# Mutating a minibinder against AP-4-A phosphorylase

The target is AP-4-A phosphorylase from the Terrabacteria group.

Target sequence: MKGEIDMNCLFCNYDRSEIIAENELAFAILDRYPVNEGHTLIIPKRHFANFFEATRDEVIAIYSLMHEVKEMLDIQYEPTGYNVGINIGYDAGQTIMHLHVHLIPRYKGDVEDPRGGIRKLKDELVPYEG

Starting binder: QNLAEKFEKALAKGYPSEEFLYRLLRLAMVEYRRRRRRRKKKKGSSGPPPLESPREFDREARRLIRRLLRQQQQ

The two are predicted to dock like this:
């Protein structure tokens, strides 16, 4: 029973009034602890943790919904950039074992130097040749 | 609240579907509810008539959407 619906899973039991958009296989909610205003989670309706276990239809549904949400966020918040990311597995920082894709609006000046972006995941810039 | 401005911006960008405007309204409603829950009720605000009620906010926004869509059909 646990594998299909988990009574302790926040995303299996999410308050439907908080859903900002959804389609057949996925839904979107604003993150409770946003990195920036408009930070959104795109979440498959089925309970599974690992993005690589998603079906093709689920991947299409997640992307399609993300595109719709991006258009909504563009109008509402006028961000100047986005980061998209997924924490897959405990060692990558996943804490809720129900897949959620982060769509994070970025704004001019929200960090002093935005160069590197996701290369800063380990607290320091991963070296690269410029 | 400048919902009208946001709806007009969406129409100008070529998102003319009624469905998209209702999606923007849904996002605005979620934001509104979250702000209400986080805000402590403060005295000293000699309020202009804010959209204090979710029902009132929703009704006014839907009325605006219908008006803008009628104008689009001209």
């Amino acid at each position: 029973m646990k594998g299909e619906i988990d009574m302790n899973c926040l995303f299996c039991n999410y308050d439907r009034s908080e859903i900002i958009a959804e389609n057949e296989l996925a839904f979107a909610i604003l993150d409770r602890y946003p990195v920036n205003e408009g930070h959104t989670l795109i979440i498959p309706k089925r309970h599974f943790a690992n993005f690589f276990e998603a079906t093709r239809d689920e991947v299409i549904a997640i992307y399609s919904l993300m595109h719709e949400v991006k258009e909504m966020l563009d109008i509402q918040y006028e961000p100047t950039g986005y980061n998209v990311g997924i924490n897959i597995g405990y060692d990558a920082g996943q804490t809720i074992m129900h897949l959620h894709v982060h769509l994070i609006p970025r704004y001019k000046g929200d960090v002093e130097d935005p160069r590197g972006g996701i290369r800063k995941l380990k607290d320091e810039l991963v070296p690269y040749e410029g | 609240q400048n919902l009208a401005e946001k709806f007009e911006k969406a129409l100008a960008k070529g998102y003319p579907s009624e469905e998209f405007l209702y999606r923007l309204l849904r996002l605005a409603m979620v934001e509104y509810r979250r702000r209400r829950r986080r805000r402590k009720k403060k005295k000293g605000s000699s309020g202009p008539p804010p959209l204090e009620s979710p029902r009132e906010f929703d009704r006014e926004a839907r009325r605006l959407i219908r008006r803008l869509l009628r104008q689009q059909q001209q």

All structures and binding effects described here are predicted by computation, not measured.

## R26K + L27E + E31R

What do these three mutations in the binder's second helix do? Computed binding drops sharply, with no reliable placement on the target. Binder Leu27 normally nestles among target Ile20, Leu30, Met72 and Gln76, a mostly oily site where a charge is probably costly. Binder Arg26's backbone hydrogen bonds and Glu31's bond to target Tyr77 are also at stake.

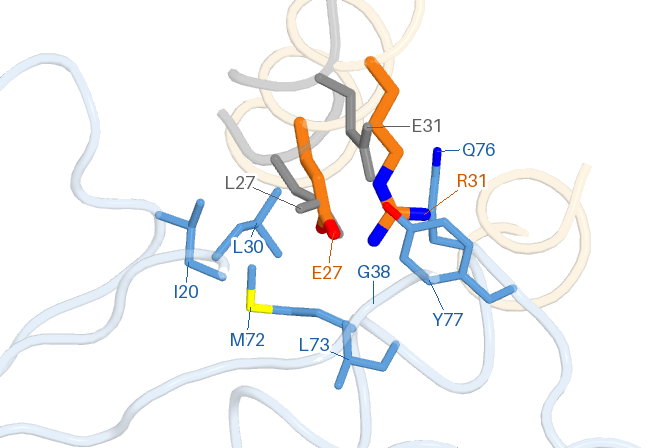
L27E and E31R, overlaid on the earlier pose near target Ile20, Leu30, Met72 and Tyr77, with old side chains gray, new ones orange and target residues blue. The close-ups each come from a single predicted structure, whose polar contacts are dashed; only those that persist from model to model count as bonds in the text.

## A10V + Y15N + L24W

How does the starting design take this set? Computed binding goes down, and the pose becomes uncertain. All three original residues touch target Ile75, and binder Leu24 also meets target Met72. Tryptophan may be too bulky there, though its effect is not isolated.

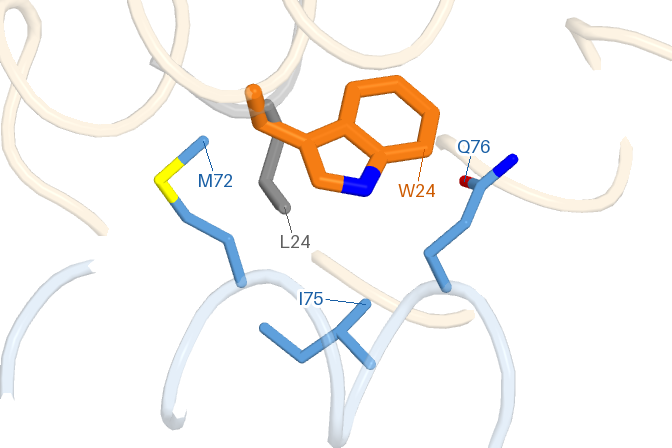
L24W beside target Met72, Ile75 and Gln76.

## L11V + Y15K + E31D

And if these mutations are made instead? Computed binding goes up, and all three are carried forward. Binder Asp31 keeps the hydrogen bond to target Tyr77, though it still lies near the like charge of target Glu37. Binder Arg35 gains a salt bridge to that glutamate, which may help. Binder Tyr15's contacts with target Glu71 and Ile75 disappear, so they seem dispensable. Position 11 makes no lasting contact.

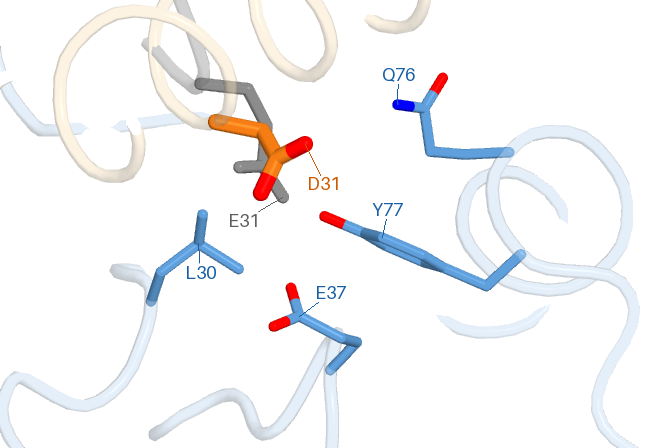
E31D with target Leu30, Glu37 and Tyr77.

## F20I + L24A + R38S

What follows from three smaller side chains? Against the best design so far, computed binding falls steeply, leaving no dependable pose. Binder Phe20 and Leu24 together cover target Met72 and Ile75, and shrinking both probably buries less oily surface. Serine also cannot replace binder Arg38's salt bridge to target Glu37.

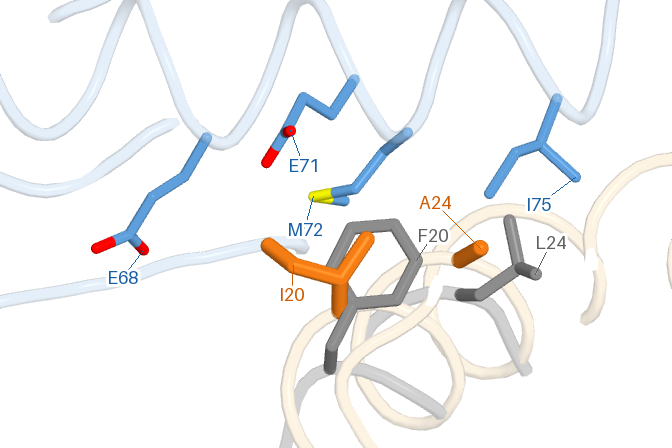
F20I and L24A near target Glu71, Met72 and Ile75.

## R23Y + L24A + R38H

How does L24A fare with different partners? Computed binding again goes far down, and placement is unclear. Binder Arg23 bridges to target Glu68, which tyrosine cannot do, and histidine is a poor substitute in Arg38's salt bridge. The shared L24A is a suspect but never appears alone.

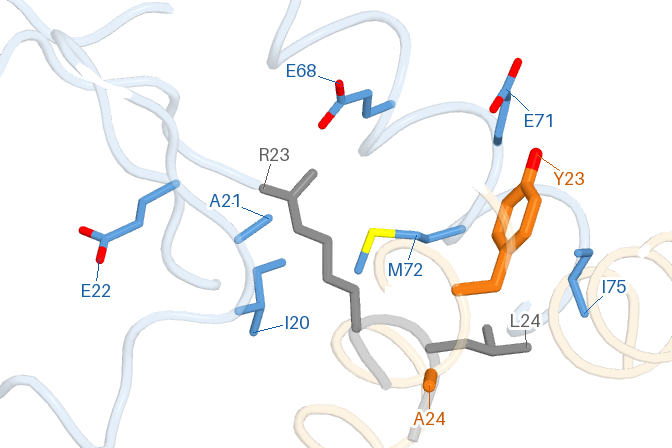
R23Y and L24A, overlaid on the earlier pose near target Glu68, Met72 and Ile75.

## F20Y + R23I + L27E

What comes of altering three neighbors of target Met72? The result is a large drop in computed binding, without a trustworthy pose. The binder loses Arg23's charge pair with target Glu68, while a hydroxyl at position 20 and a carboxylate at 27 plausibly disrupt the hydrophobic contact.

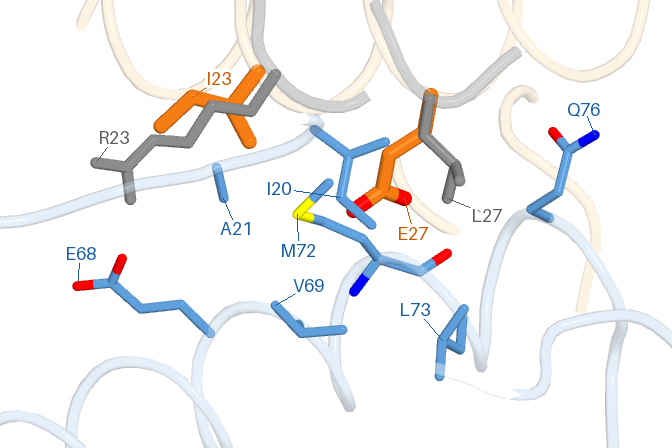
L27E and R23I, overlaid on the earlier pose near target Ile20, Glu68 and Met72.

## K6L + L27Y + R34L

Does this set change the prediction? Computed binding declines, and the pose is unresolved. Leucines cannot reproduce the hydrogen bond from binder Lys6 to target Gln76, or the salt bridge from binder Arg34 to target Glu18. Tyrosine may also fit poorly in the space that Leu27 fills.

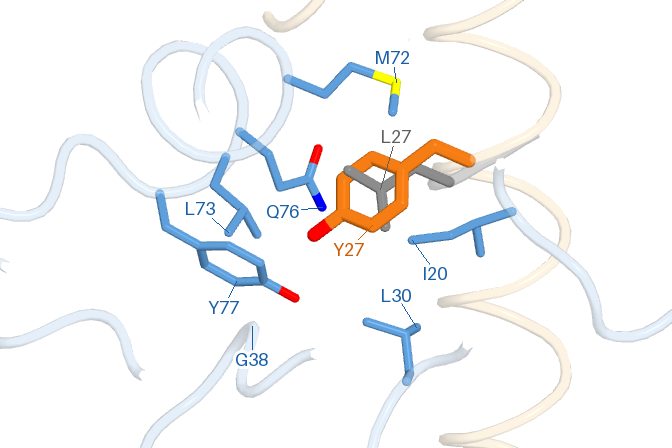
L27Y among target Ile20, Leu30, Met72 and Gln76.

## A10V + L24G + V30I + R33E

What do these four mutations do together? They send computed binding far down, with no settled placement. Glycine removes binder Leu24's side chain and tends to destabilize helices. R33E replaces a salt bridge to target Glu18 with probable repulsion. Either could obscure the subtler changes beside target Ile75 and Ile20.

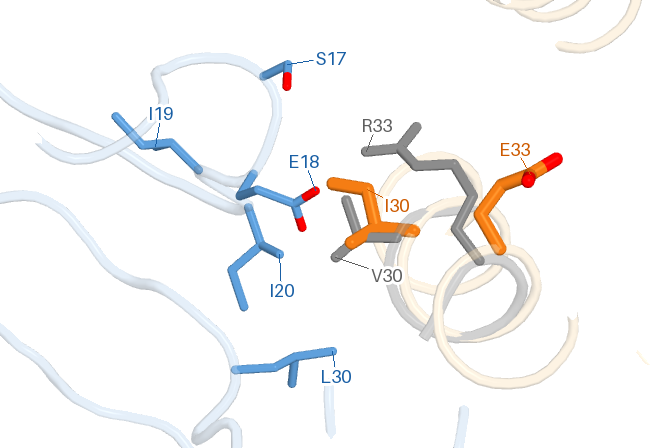
V30I and R33E near target Ser17, Glu18 and Ile20.

## L3Q + K9L + R26H + R34H

How do paired changes in each of the first two helices fare? Computed binding rises, making this the best design so far. Binder Gln3 adds a hydrogen bond to target Gln76. Binder Leu9 rests against target Ile75 and Glu78, while Lys6 takes over the salt bridge to Glu78.

Binder His26 bonds to the backbone of target Ser17 and Ile19, and His34 replaces arginine's salt bridge to target Glu18 with a hydrogen bond. Neither site seems to require arginine, but no single mutation can be credited.

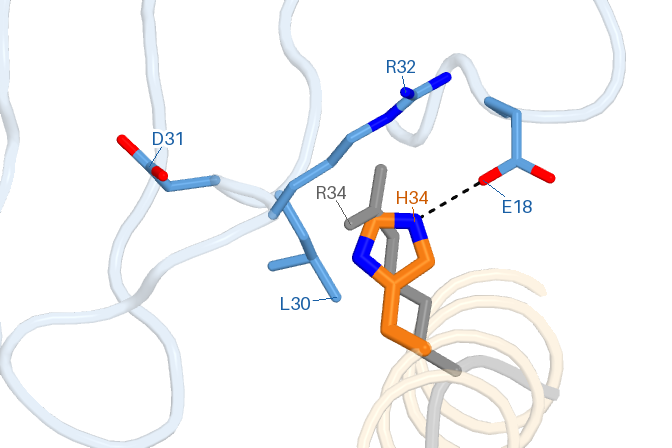
R34H near target Glu18 and Leu30.

## K42R + K43Q + L64T

What about late positions in the second helix and one in the third? Computed binding is essentially unchanged, and the mutations are not kept. None of these residues holds a contact before or after, although binder Asp31 loses touch with target Leu30.

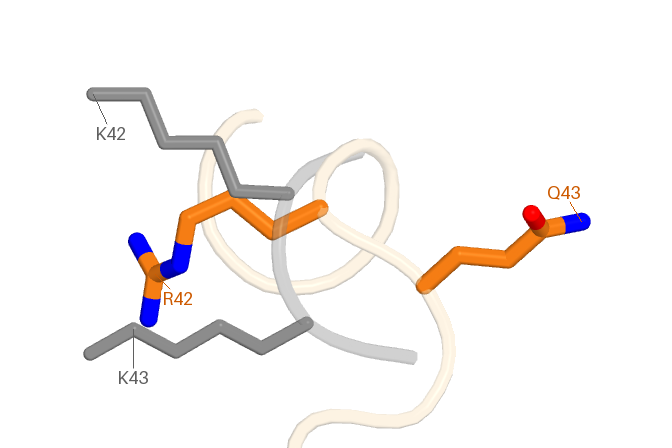
K42R and K43Q, with no target residue close enough to draw.

## L27E + R37N + R38K

How does the updated binder respond to this combination? Computed binding plunges, and no convincing pose emerges. The binder gives up Arg37's salt bridge to target Glu18 and alters Arg38, now beside target Pro34. Every set containing L27E has fallen sharply, suggesting that the site around target Ile20 and Met72 disfavors an acid.

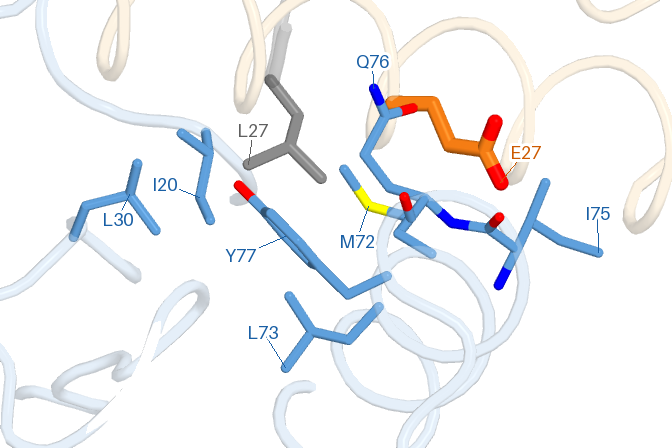
L27E, overlaid on the earlier pose near target Ile20, Leu30 and Met72.

## L24Y + D31E + R38N

What happens when position 31 reverts alongside two other mutations? Computed binding goes down heavily, and the placement is doubtful. Binder Glu31 bonded to target Tyr77 in the starting design, so suspicion falls more on tyrosine crowding target Met72 and Ile75. Replacing binder Arg38 beside target Pro34 may contribute.

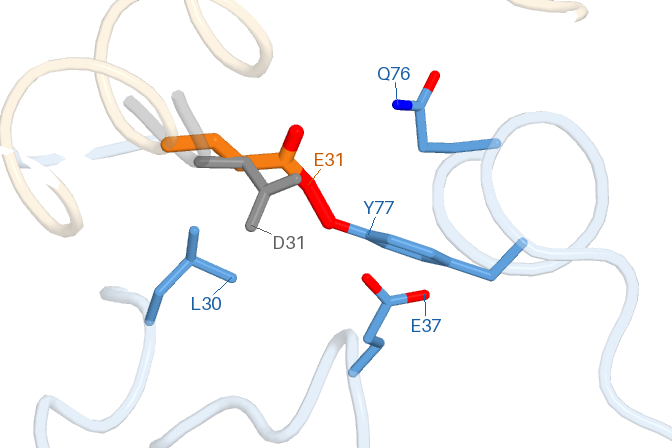
D31E with target Leu30, Glu37 and Tyr77.

## K13Y + A28Q + R33K + R35L

Where do these four mutations lead? A steep fall in computed binding follows, with no reliable pose. Leucine cannot keep binder Arg35's salt bridge to target Glu37, and lysine may not match Arg33's hold on both target Glu18 and the Ser17 backbone. The other two add bulk near target Ile75 and Gln76.

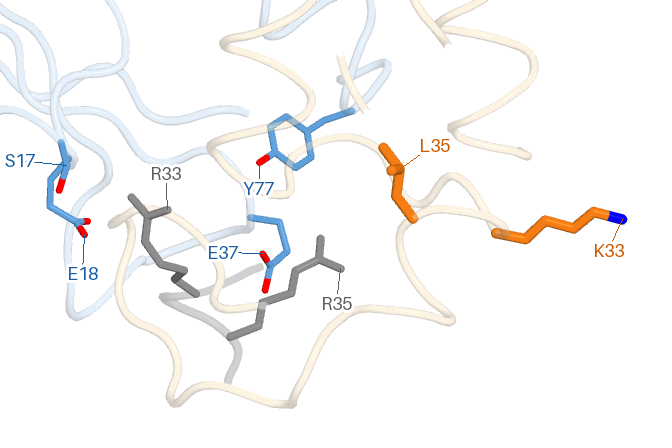
R33K and R35L, overlaid on the earlier pose near target Ser17, Glu18 and Glu37.

## P16G + R38K + Q71E

What is the effect of three widely spaced mutations? Computed binding goes up, and they are carried forward. Binder Lys38 only grazes target Arg32 and Pro34, and binder positions 16 and 71 have no regular partner. Binder Arg23, His26 and Val30 each lose an interaction, so the contacts do not explain the gain.

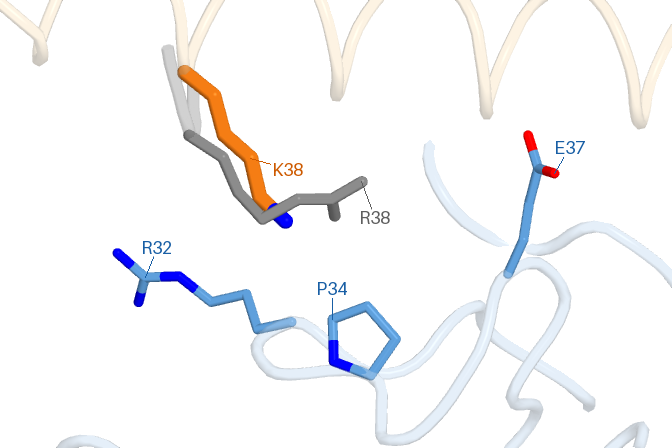
R38K near target Arg32, Pro34 and Glu37.

## Q1R + R35K + E52A

How does this trio compare with the best design so far? Computed binding goes down. Binder Arg1 and Lys35 form salt bridges to target Glu78 and Glu37, while position 52 makes no lasting contact. However, binder Gln3 loses its bond to target Gln76, and Lys6 and Leu9 let go of Glu78. Those losses may outweigh the new pairs.

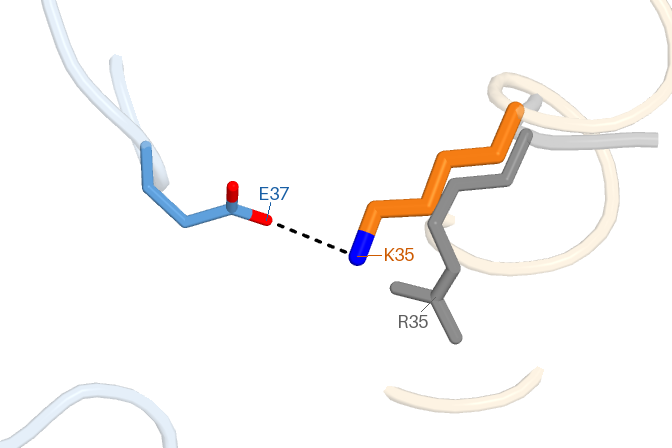
R35K beside target Glu37.

## Q1R + E18A + P50Q

What does Q1R do in different company? Computed binding increases, and the set is kept. Binder Arg1 again pairs with target Glu78 as Lys6 releases it. This time Gln3 and Leu9 keep their contacts, and Lys6 gains a backbone hydrogen bond to target Gln76 while leaving Ile75. Binder positions 18 and 50 have no steady partners, so any influence is probably indirect. Q1R alone does not account for the differing outcomes.

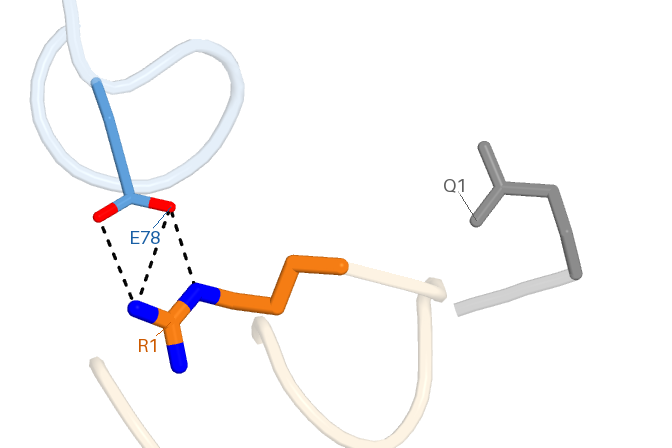
Q1R beside target Glu78, with the old binder overlaid on the new pose.

## What this target wants from a binder

That last design is the best overall, with a confidently modelled interface and computed binding far above the start.

Final binder: RNQAEKFELAVAKGKGSAEFLYRLLHLAMVDYRHRRRKRKKKKGSSGPPQLESPREFDREARRLIRRLLREQQQ

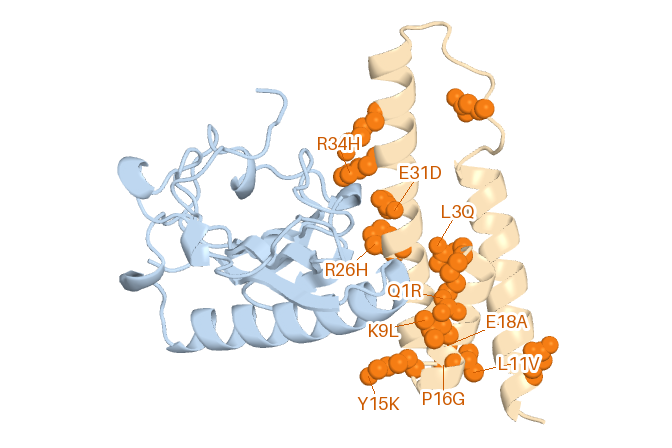
The final complex, with the target pale blue, the binder pale orange and side chains that differ from the start as orange spheres.

The predictions favor a hydrophobic center, with binder Phe20 and Leu24 on target Met72 and Ile75, and Leu27 and Val30 against target Ile20 and Leu30. Binder Leu9, Ala10 and Lys13 add cover for Ile75.

Around it, they favor positive side chains facing the target's glutamates: binder Arg1 with Glu78, Lys15 (in the final model) with Glu71, Arg23 with Glu68, Arg33 and Arg37 with Glu18, and Arg35 with Glu37. Hydrogen bonding suits the remaining sites, where binder Gln3 and Lys6 meet target Gln76, His26 meets the Ile19 backbone, Asp31 meets Tyr77 and His34 meets Glu18.

The predictions argue against an acid or tyrosine at binder position 27, smaller or aromatic residues at 24, and replacing Phe20 or Arg33. Because the mutations always come in groups, these preferences are inferences, best supported where they recur, at Leu24 and Leu27.